Engineering an antibody Fv against a DUF1858 protein

The target is a DUF1858 domain-containing protein from the Terrabacteria group.

Target sequence: MKKTIDLKMTVNEIVKAYPEVAEIMKELGFENITDPKMIATVGRFMTIEKGAAMKKIDLDKIKETFKERGFEIK

Starting Fv, numbered sequentially along each chain: VH: QVQLVQSGAEVKKPGASVKVSCKASGYTFLLYGIHWVRQAPGQGLEWMGRIVTFVGKTKYAPRLQDRVTMTRDTSTSTVYMELSSLRSEDTAVYYCAREDFKELSLDYWGQGTTVTVSS VL: DVVMTQSPLSLPVTLGQPASISCKSSQSLLLGDEPLSLNWFQQRPGQSPRRLIYEASNRASGVPDRFSGSGSGTDFTLKISRVEAEDVGVYYCMQVGLDLSTFGQGTRLEIK

Backbone model:
Amino acid sequence: MKKTIDLKMTVNEIVKAYPEVAEIMKELGFENITDPKMIATVGRFMTIEKGAAMKKIDLDKIKETFKERGFEIK
Amino acid sequence: QVQLVQSGAEVKKPGASVKVSCKASGYTFLLYGIHWVRQAPGQGLEWMGRIVTFVGKTKYAPRLQDRVTMTRDTSTSTVYMELSSLRSEDTAVYYCAREDFKELSLDYWGQGTTVTVSS
Amino acid sequence: DVVMTQSPLSLPVTLGQPASISCKSSQSLLLGDEPLSLNWFQQRPGQSPRRLIYEASNRASGVPDRFSGSGSGTDFTLKISRVEAEDVGVYYCMQVGLDLSTFGQGTRLEIK
Repeated sequence: MKKTIDLKMTVNEIVKAYPEVAEIMKELGFENITDPKMIATVGRFMTIEKGAAMKKIDLDKIKETFKERGFEIK
Repeated sequence: QVQLVQSGAEVKKPGASVKVSCKASGYTFLLYGIHWVRQAPGQGLEWMGRIVTFVGKTKYAPRLQDRVTMTRDTSTSTVYMELSSLRSEDTAVYYCAREDFKELSLDYWGQGTTVTVSS
Repeated sequence: DVVMTQSPLSLPVTLGQPASISCKSSQSLLLGDEPLSLNWFQQRPGQSPRRLIYEASNRASGVPDRFSGSGSGTDFTLKISRVEAEDVGVYYCMQVGLDLSTFGQGTRLEIK
């Protein structure tokens, strides 16, 4: 079964499609944005790409982690 | 400690523009929103709009959206509100207020900026 | 647009007695997945507004427990169990959302 993430999707959209992504993002250093109340609000404006830039987290590492967890990255 | 410090009082003529600043300190600027609220003399509070600081996305009150612009400078943790085509009824105290997105509430307010529009 | 309607607009109260302020929204504040919150603010004479209540019933830090909020949907209430002299001022309800936000007209509380 193939799970796909588009890095242009908002965090809210991704977590609605794949709830386990919230924990993966927390492991990658997105602790503040992965609170359910933040996902419901700020997460409607935040993308993985924007969050990585803001937190200065290596986007390639993020992609690799999602691939290891069974996601395809668009 | 959280502070919102606004720019000083302004006196303007009708037809001019005003730009009020709100400098935030004591918290992570990009994790909170900023709202602008005004109060004409002897009147109630009127919501003008808000900005989501990390993306710069805005929403404005429909009555003002043709005249108001809100921007931010992330390097100085400052939000700006500009109101154009000023009229005498724009005479008011203008407040900035911080939105905590978890609570959807305005938890800290600036000291207010008096804008007077007179001939 | 959501309209927030407060009543009464003027509230003279005897010191030590309870006070109650109503706020009604023109639309239910129970929206699908759109988050919304009903807030109450106090503005003392000559001061900036101060938050009292968020999410209809949660008292903000530092607000005395004589203040309480209740309600849901379209009907909300702020109560003061025993009015003190420092409670003089104007009280506003406000719906806050990611889209538009709106204030009620305000209720002026006075000691009679």

All structures and outcomes described here are computed predictions, and none has been measured in an experiment.

The first candidate applies heavy-chain L104→G / light-chain E55→L / light-chain L98→N to the starting design, our initial reference. Both leucines rest against target T41, L98 also meets target F45, and E55 grazes target K37. Predicted binding is greatly reduced. The complex cannot be modelled reliably, so the new contacts are unknown. Glycine removes a side chain and asparagine makes one polar, which plausibly strips nonpolar cover from T41 and F45, although the lost glutamate may also matter.

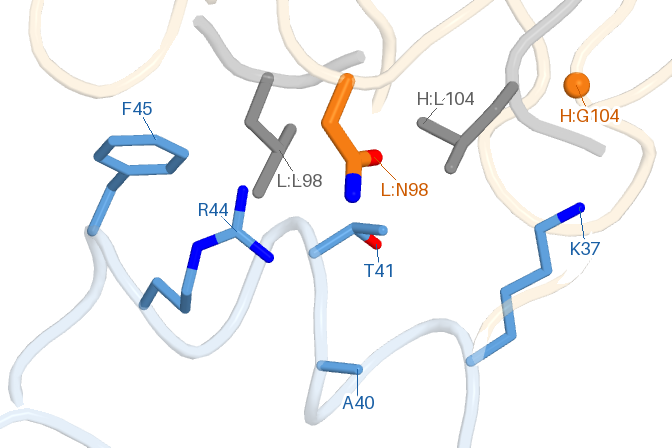
Light-chain L98→N / heavy-chain L104→G near target K37, T41 and F45, with old side chains in gray, new ones in orange and target residues in blue. Here and below, any dashes link polar atoms that lie close in one sampled model; some don't hold up in repeat predictions, and the text doesn't count them.

The second candidate carries light-chain P35→F / L98→S. The proline touches target T41, and the leucine spans T41 and F45. This design is predicted to bind more weakly. No dependable structure emerges, but serine may be too small and polar to replace leucine, and phenylalanine may crowd a site shaped around a compact proline.

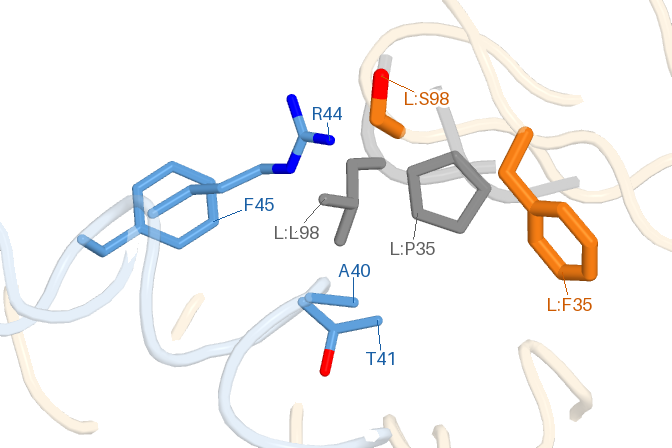
Light-chain P35→F / L98→S, overlaid on the reference pose beside target A40, T41, R44 and F45.

Next comes heavy-chain F54→Y / light-chain L98→F. F54, in CDR-H2, lies among target V42, F45, M46 and M54, while L98 contacts target T41 and F45. Predicted binding is reduced, and the placement of the Fv is uncertain. Burying a tyrosine hydroxyl in so hydrophobic a patch could be costly, as could fitting a rigid ring into the leucine's space.

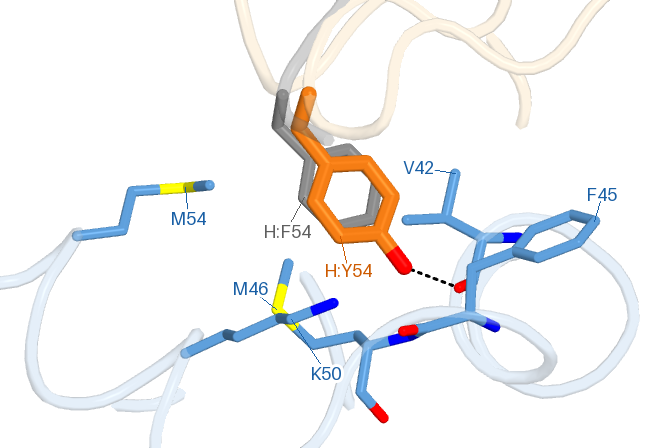
Heavy-chain F54→Y among target V42, F45, M46 and M54.

The fourth candidate combines heavy-chain I34→M / light-chain L36→V / light-chain L98→V. Of the old residues, only L98 keeps steady contact with the target, at T41 and F45. Predicted binding is improved, and this design becomes the reference. V98 retains both partners and adds target R44, while light-chain P35 gains contact with target A40. A shorter hydrophobic side chain may let the light chain settle against this helix, but the other two changes could equally help by adjusting the loops from within.

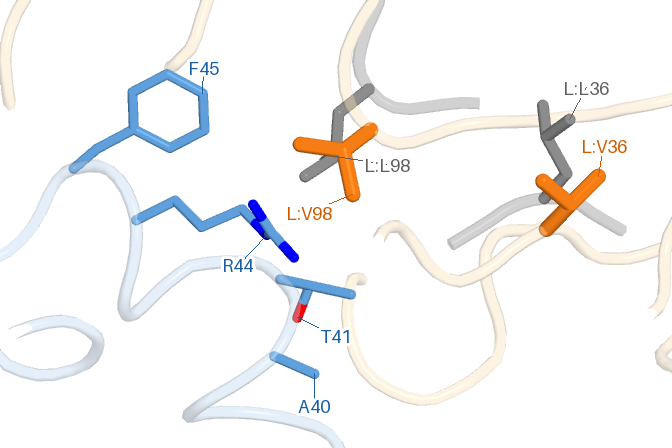
Light-chain L36→V / L98→V with target A40, T41, R44 and F45.

The fifth candidate introduces heavy-chain V55→M / K102→F. V55 touches target K50, and K102, in CDR-H3, forms a salt bridge with target D35 while lying along K37 and M38. The Fv is predicted to bind much more weakly, with no trustworthy bound arrangement. Phenylalanine offers the aspartate no polar partner, and methionine needs more room than valine. Either could account for the loss.

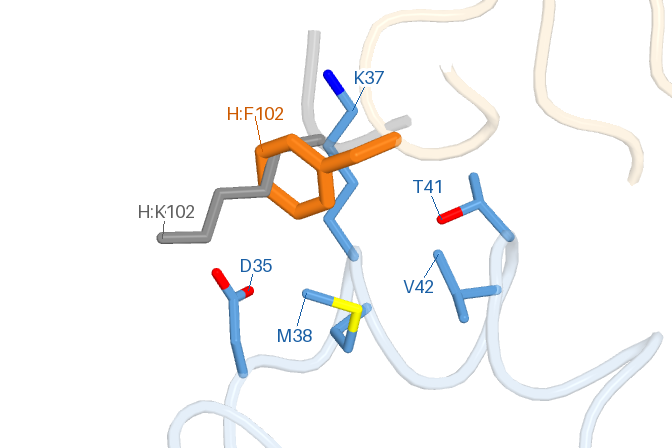
Heavy-chain K102→F beside target D35, K37 and M38.

In the sixth candidate, the changes are heavy-chain L30→S / heavy-chain E103→L / light-chain V36→L, the last restoring a starting residue. L30 leans on target M54, whereas E103 and V36 have no lasting target partner. Predicted binding falls sharply. The new contacts cannot be established. Serine may give up useful hydrophobic contact with the methionine, or the other changes may disturb the shapes of their loops.

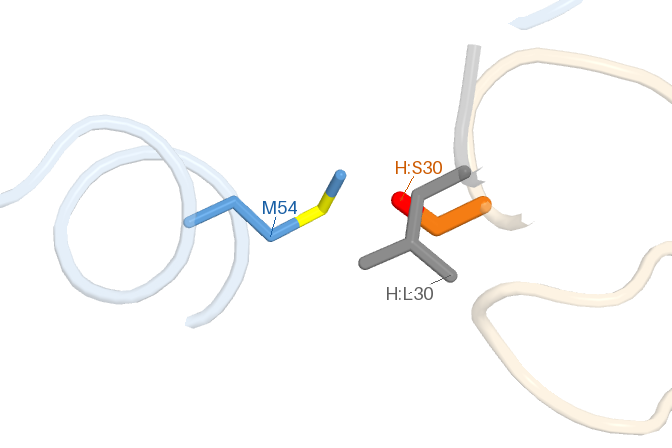
Heavy-chain L30→S next to target M54.

The seventh candidate has heavy-chain R50→Y / heavy-chain V55→Y / light-chain D99→S. R50 and D99 only brush target F45, and V55 meets target K50. Predicted binding is greatly reduced, and the Fv finds no convincing position. Two new aromatic rings may overcrowd CDR-H2 near F45, and removing two charges could upset interactions within the antibody.

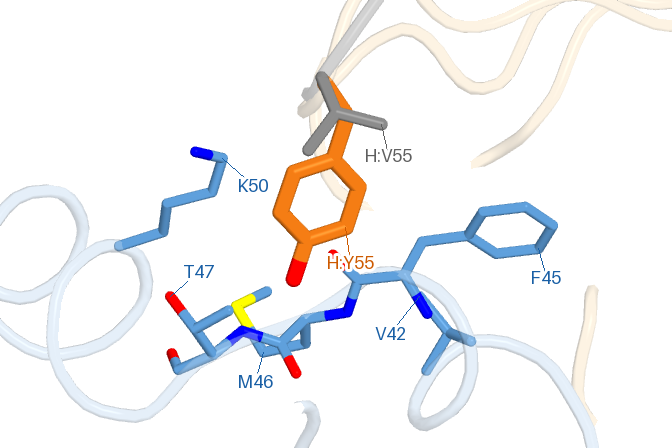
Heavy-chain V55→Y, superimposed on the reference pose near target F45, M46 and K50.

The eighth candidate makes heavy-chain E99→L / light-chain G32→M, in CDR-H3 and CDR-L1 respectively. Neither old residue consistently touches the target. This design is predicted to bind much more tightly and becomes the reference. The new residues make no steady target contact either, but the interface shifts. Heavy-chain V55 now meets target F45, heavy-chain F101 meets target T41, and light-chain D33 loses a backbone hydrogen bond to target R44. The benefit therefore seems indirect. Perhaps replacing a charge at the base of CDR-H3 with leucine seats that loop better.

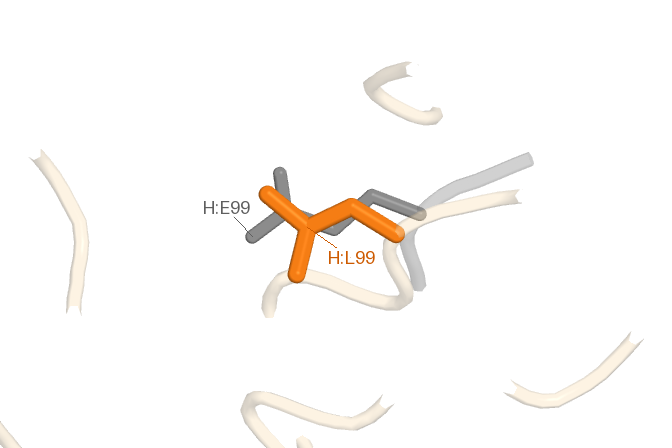
Heavy-chain E99→L, with no target residue near enough to be shown.

The ninth candidate restores two starting residues through light-chain M32→G / V98→L. M32 has no regular target partner, and V98 touches target T41, R44 and F45. Predicted binding is essentially unchanged, so the reference keeps M32 and V98. The leucine holds T41 and F45 but not R44, which instead regains its backbone hydrogen bond with light-chain D33 and contacts light-chain E34. These exchanges may offset each other. The result also suggests that heavy-chain E99→L supplies most of the preceding gain, and that either valine or leucine suits light-chain position 98.

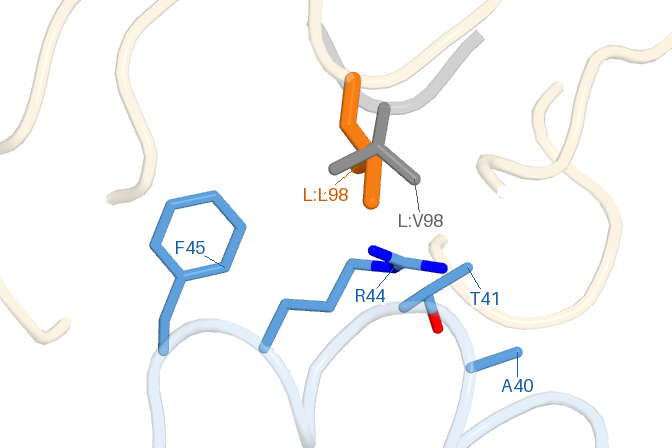
Light-chain V98→L facing target T41, R44 and F45.

The tenth candidate carries heavy-chain V55→T / K102→S / L104→I. In the reference, V55 contacts target F45, K102 pairs with target D35 and lies against K37, and L104 covers target T41. Predicted binding is greatly reduced. T55 still meets F45, S102 makes a backbone hydrogen bond to K37, and I104 touches K37 and T41. However, the D35 salt bridge disappears, along with a backbone hydrogen bond between heavy-chain F101 and T41 and the contact of light-chain V98 with target R44. New salt bridges from light-chain E34 and D99 to R44 apparently fail to compensate, perhaps because exposed ion pairs gain little over contact with water.

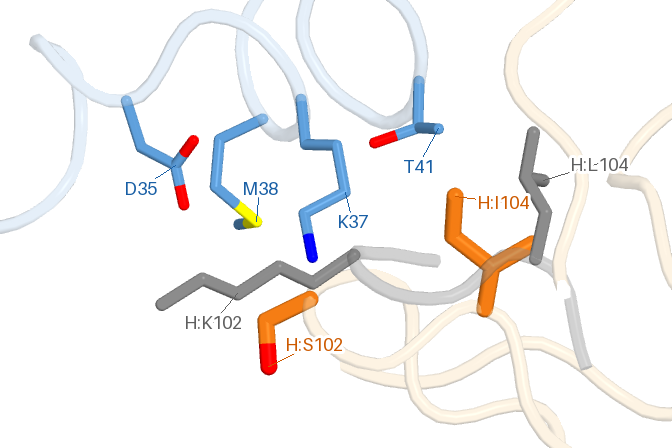
Heavy-chain K102→S / L104→I alongside target D35, K37, M38 and T41.

Heavy-chain V52→Y / L104→Q defines the eleventh candidate. V52 sits against target F45 and L104 against target T41. The design is predicted to bind far more weakly. Y52 now reaches both F45 and T41, while Q104 leaves T41 for target K37. Heavy-chain F101 gains target M38 but loses its hydrogen bond to T41. Heavy-chain K102 trades its salt bridge for hydrogen bonds to target N32 and K37, and light-chain V98 parts from target R44. The bulky tyrosine, the polar glutamine or both seem to shift CDR-H3 into a less favorable fit.

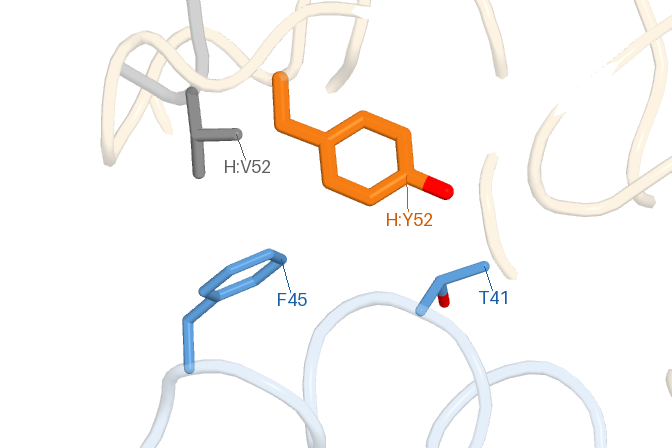
Heavy-chain V52→Y beside target T41 and F45.

The twelfth candidate combines heavy-chain R50→W / light-chain D33→E / light-chain V98→A. R50 and D33 make only glancing contact with target F45 and R44 respectively, whereas V98 engages both and also target T41. Predicted binding drops steeply, leaving no reliable structure to inspect. Alanine may be too short to fill the valine's place, and tryptophan may be too broad for the space beside F45.

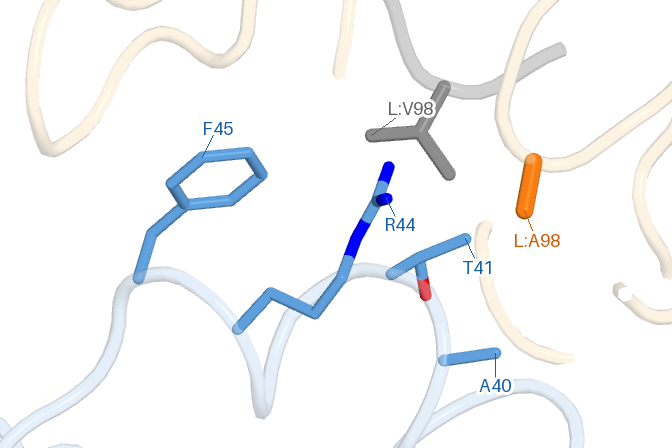
Light-chain V98→A opposite target T41, R44 and F45.

The thirteenth candidate introduces heavy-chain V55→L / L104→I, at residues touching target F45 and T41 respectively. Predicted binding is greatly reduced. Both contacts survive, and L55 also reaches target K50, while target R44 loses light-chain V98 and forms a salt bridge with light-chain D99. The contacts do not readily explain so large a loss. The same exchange at R44 occurs in the tenth candidate, which shares I104, hinting that side-chain branching here affects how the Fv sits.

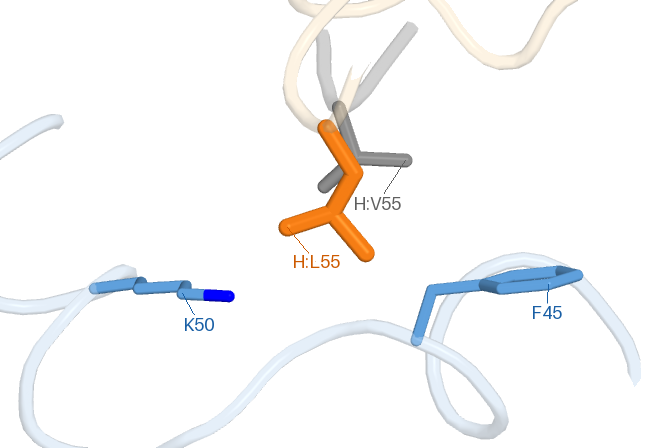
Heavy-chain V55→L with target F45 and K50.

The fourteenth candidate makes heavy-chain K102→Y / E103→Y. K102 holds the salt bridge to target D35 and touches K37, while E103 has no steady target contact. Predicted binding is improved, and both changes enter the reference. Y102 lies across target D35, K37 and M38, and Y103 makes no lasting contact. The salt bridge is thus dispensable in this setting. A broad ring with a polar tip may suit this mix of charged and nonpolar groups, though an indirect contribution from Y103 cannot be excluded.

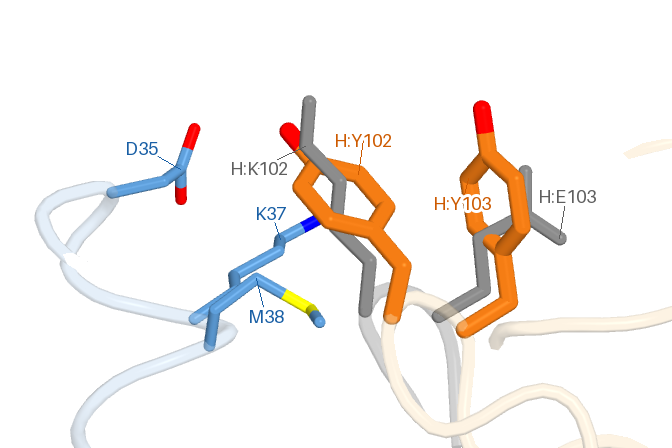
Heavy-chain K102→Y / E103→Y near target D35, K37 and M38.

The fifteenth candidate carries heavy-chain L31→P / Y102→S. L31 just reaches target M54, and Y102 covers target D35, K37 and M38. This Fv is predicted to bind more weakly. P31 grazes target V42, and S102 only skims K37 and M38. Loss of the ring's contact surface is a likely cause, although proline may also distort CDR-H1.

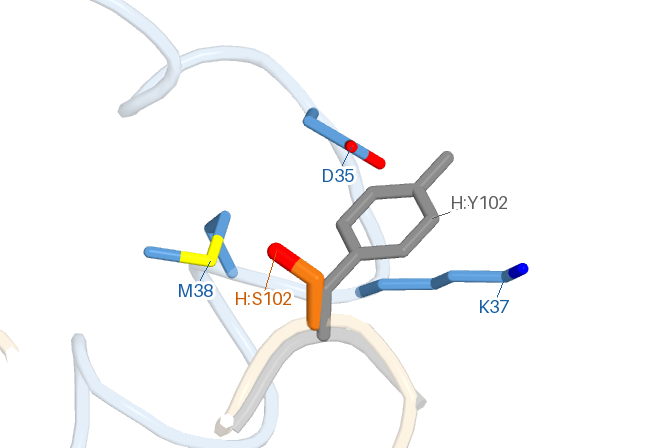
Heavy-chain Y102→S beside target D35, K37 and M38.

The best design overall is the fourteenth candidate, which is predicted to bind much more tightly than the starting Fv and has a confidently modelled interface. It carries heavy-chain I34→M / E99→L / K102→Y / E103→Y and light-chain G32→M / L36→V / L98→V.

Final sequence: VH: QVQLVQSGAEVKKPGASVKVSCKASGYTFLLYGMHWVRQAPGQGLEWMGRIVTFVGKTKYAPRLQDRVTMTRDTSTSTVYMELSSLRSEDTAVYYCARLDFYYLSLDYWGQGTTVTVSS VL: DVVMTQSPLSLPVTLGQPASISCKSSQSLLLMDEPVSLNWFQQRPGQSPRRLIYEASNRASGVPDRFSGSGSGTDFTLKISRVEAEDVGVYYCMQVGVDLSTFGQGTRLEIK

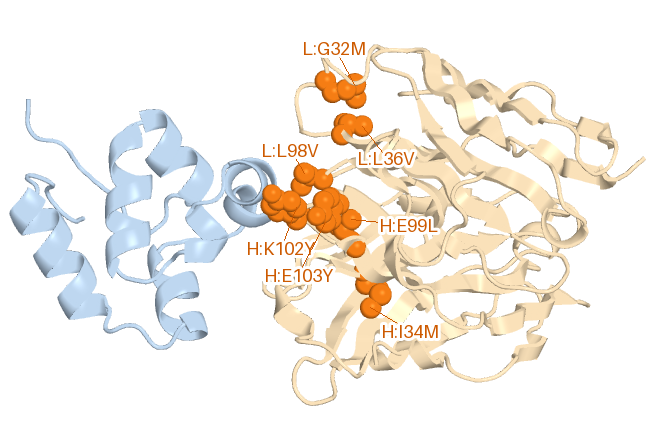
The final complex, with the target in pale blue, the Fv in pale orange and side chains that differ from the start as orange spheres.

The predictions favor a closely fitted, largely nonpolar surface around the target helix bearing T41, V42 and F45. Heavy-chain V52, F54, V55 and K57 surround F45, with the F54 ring extending to target V42 and M46. Heavy-chain F101 and L104 cover T41, and F101 adds a backbone hydrogen bond. Light-chain position 98 does best with a medium aliphatic side chain, valine or leucine, and the compact light-chain P35 meets target A40. At the more polar edge, tyrosine is favored at heavy-chain position 102, while light-chain E55 forms a salt bridge with target K37. Behind the interface, leucine appears preferable to glutamate at heavy-chain position 99.

The predictions disfavor designs with aromatic residues at heavy-chain positions 50 or 52, tyrosine at 54, serine at 102, or any of the tested replacements for heavy-chain V55 and L104. The same holds for very small, polar or aromatic residues at light-chain position 98. Because each of these comes with other changes, they are cautions about combinations. Across the series, preserving the fit around target T41 and F45 appears to matter more to predicted binding than adding salt bridges.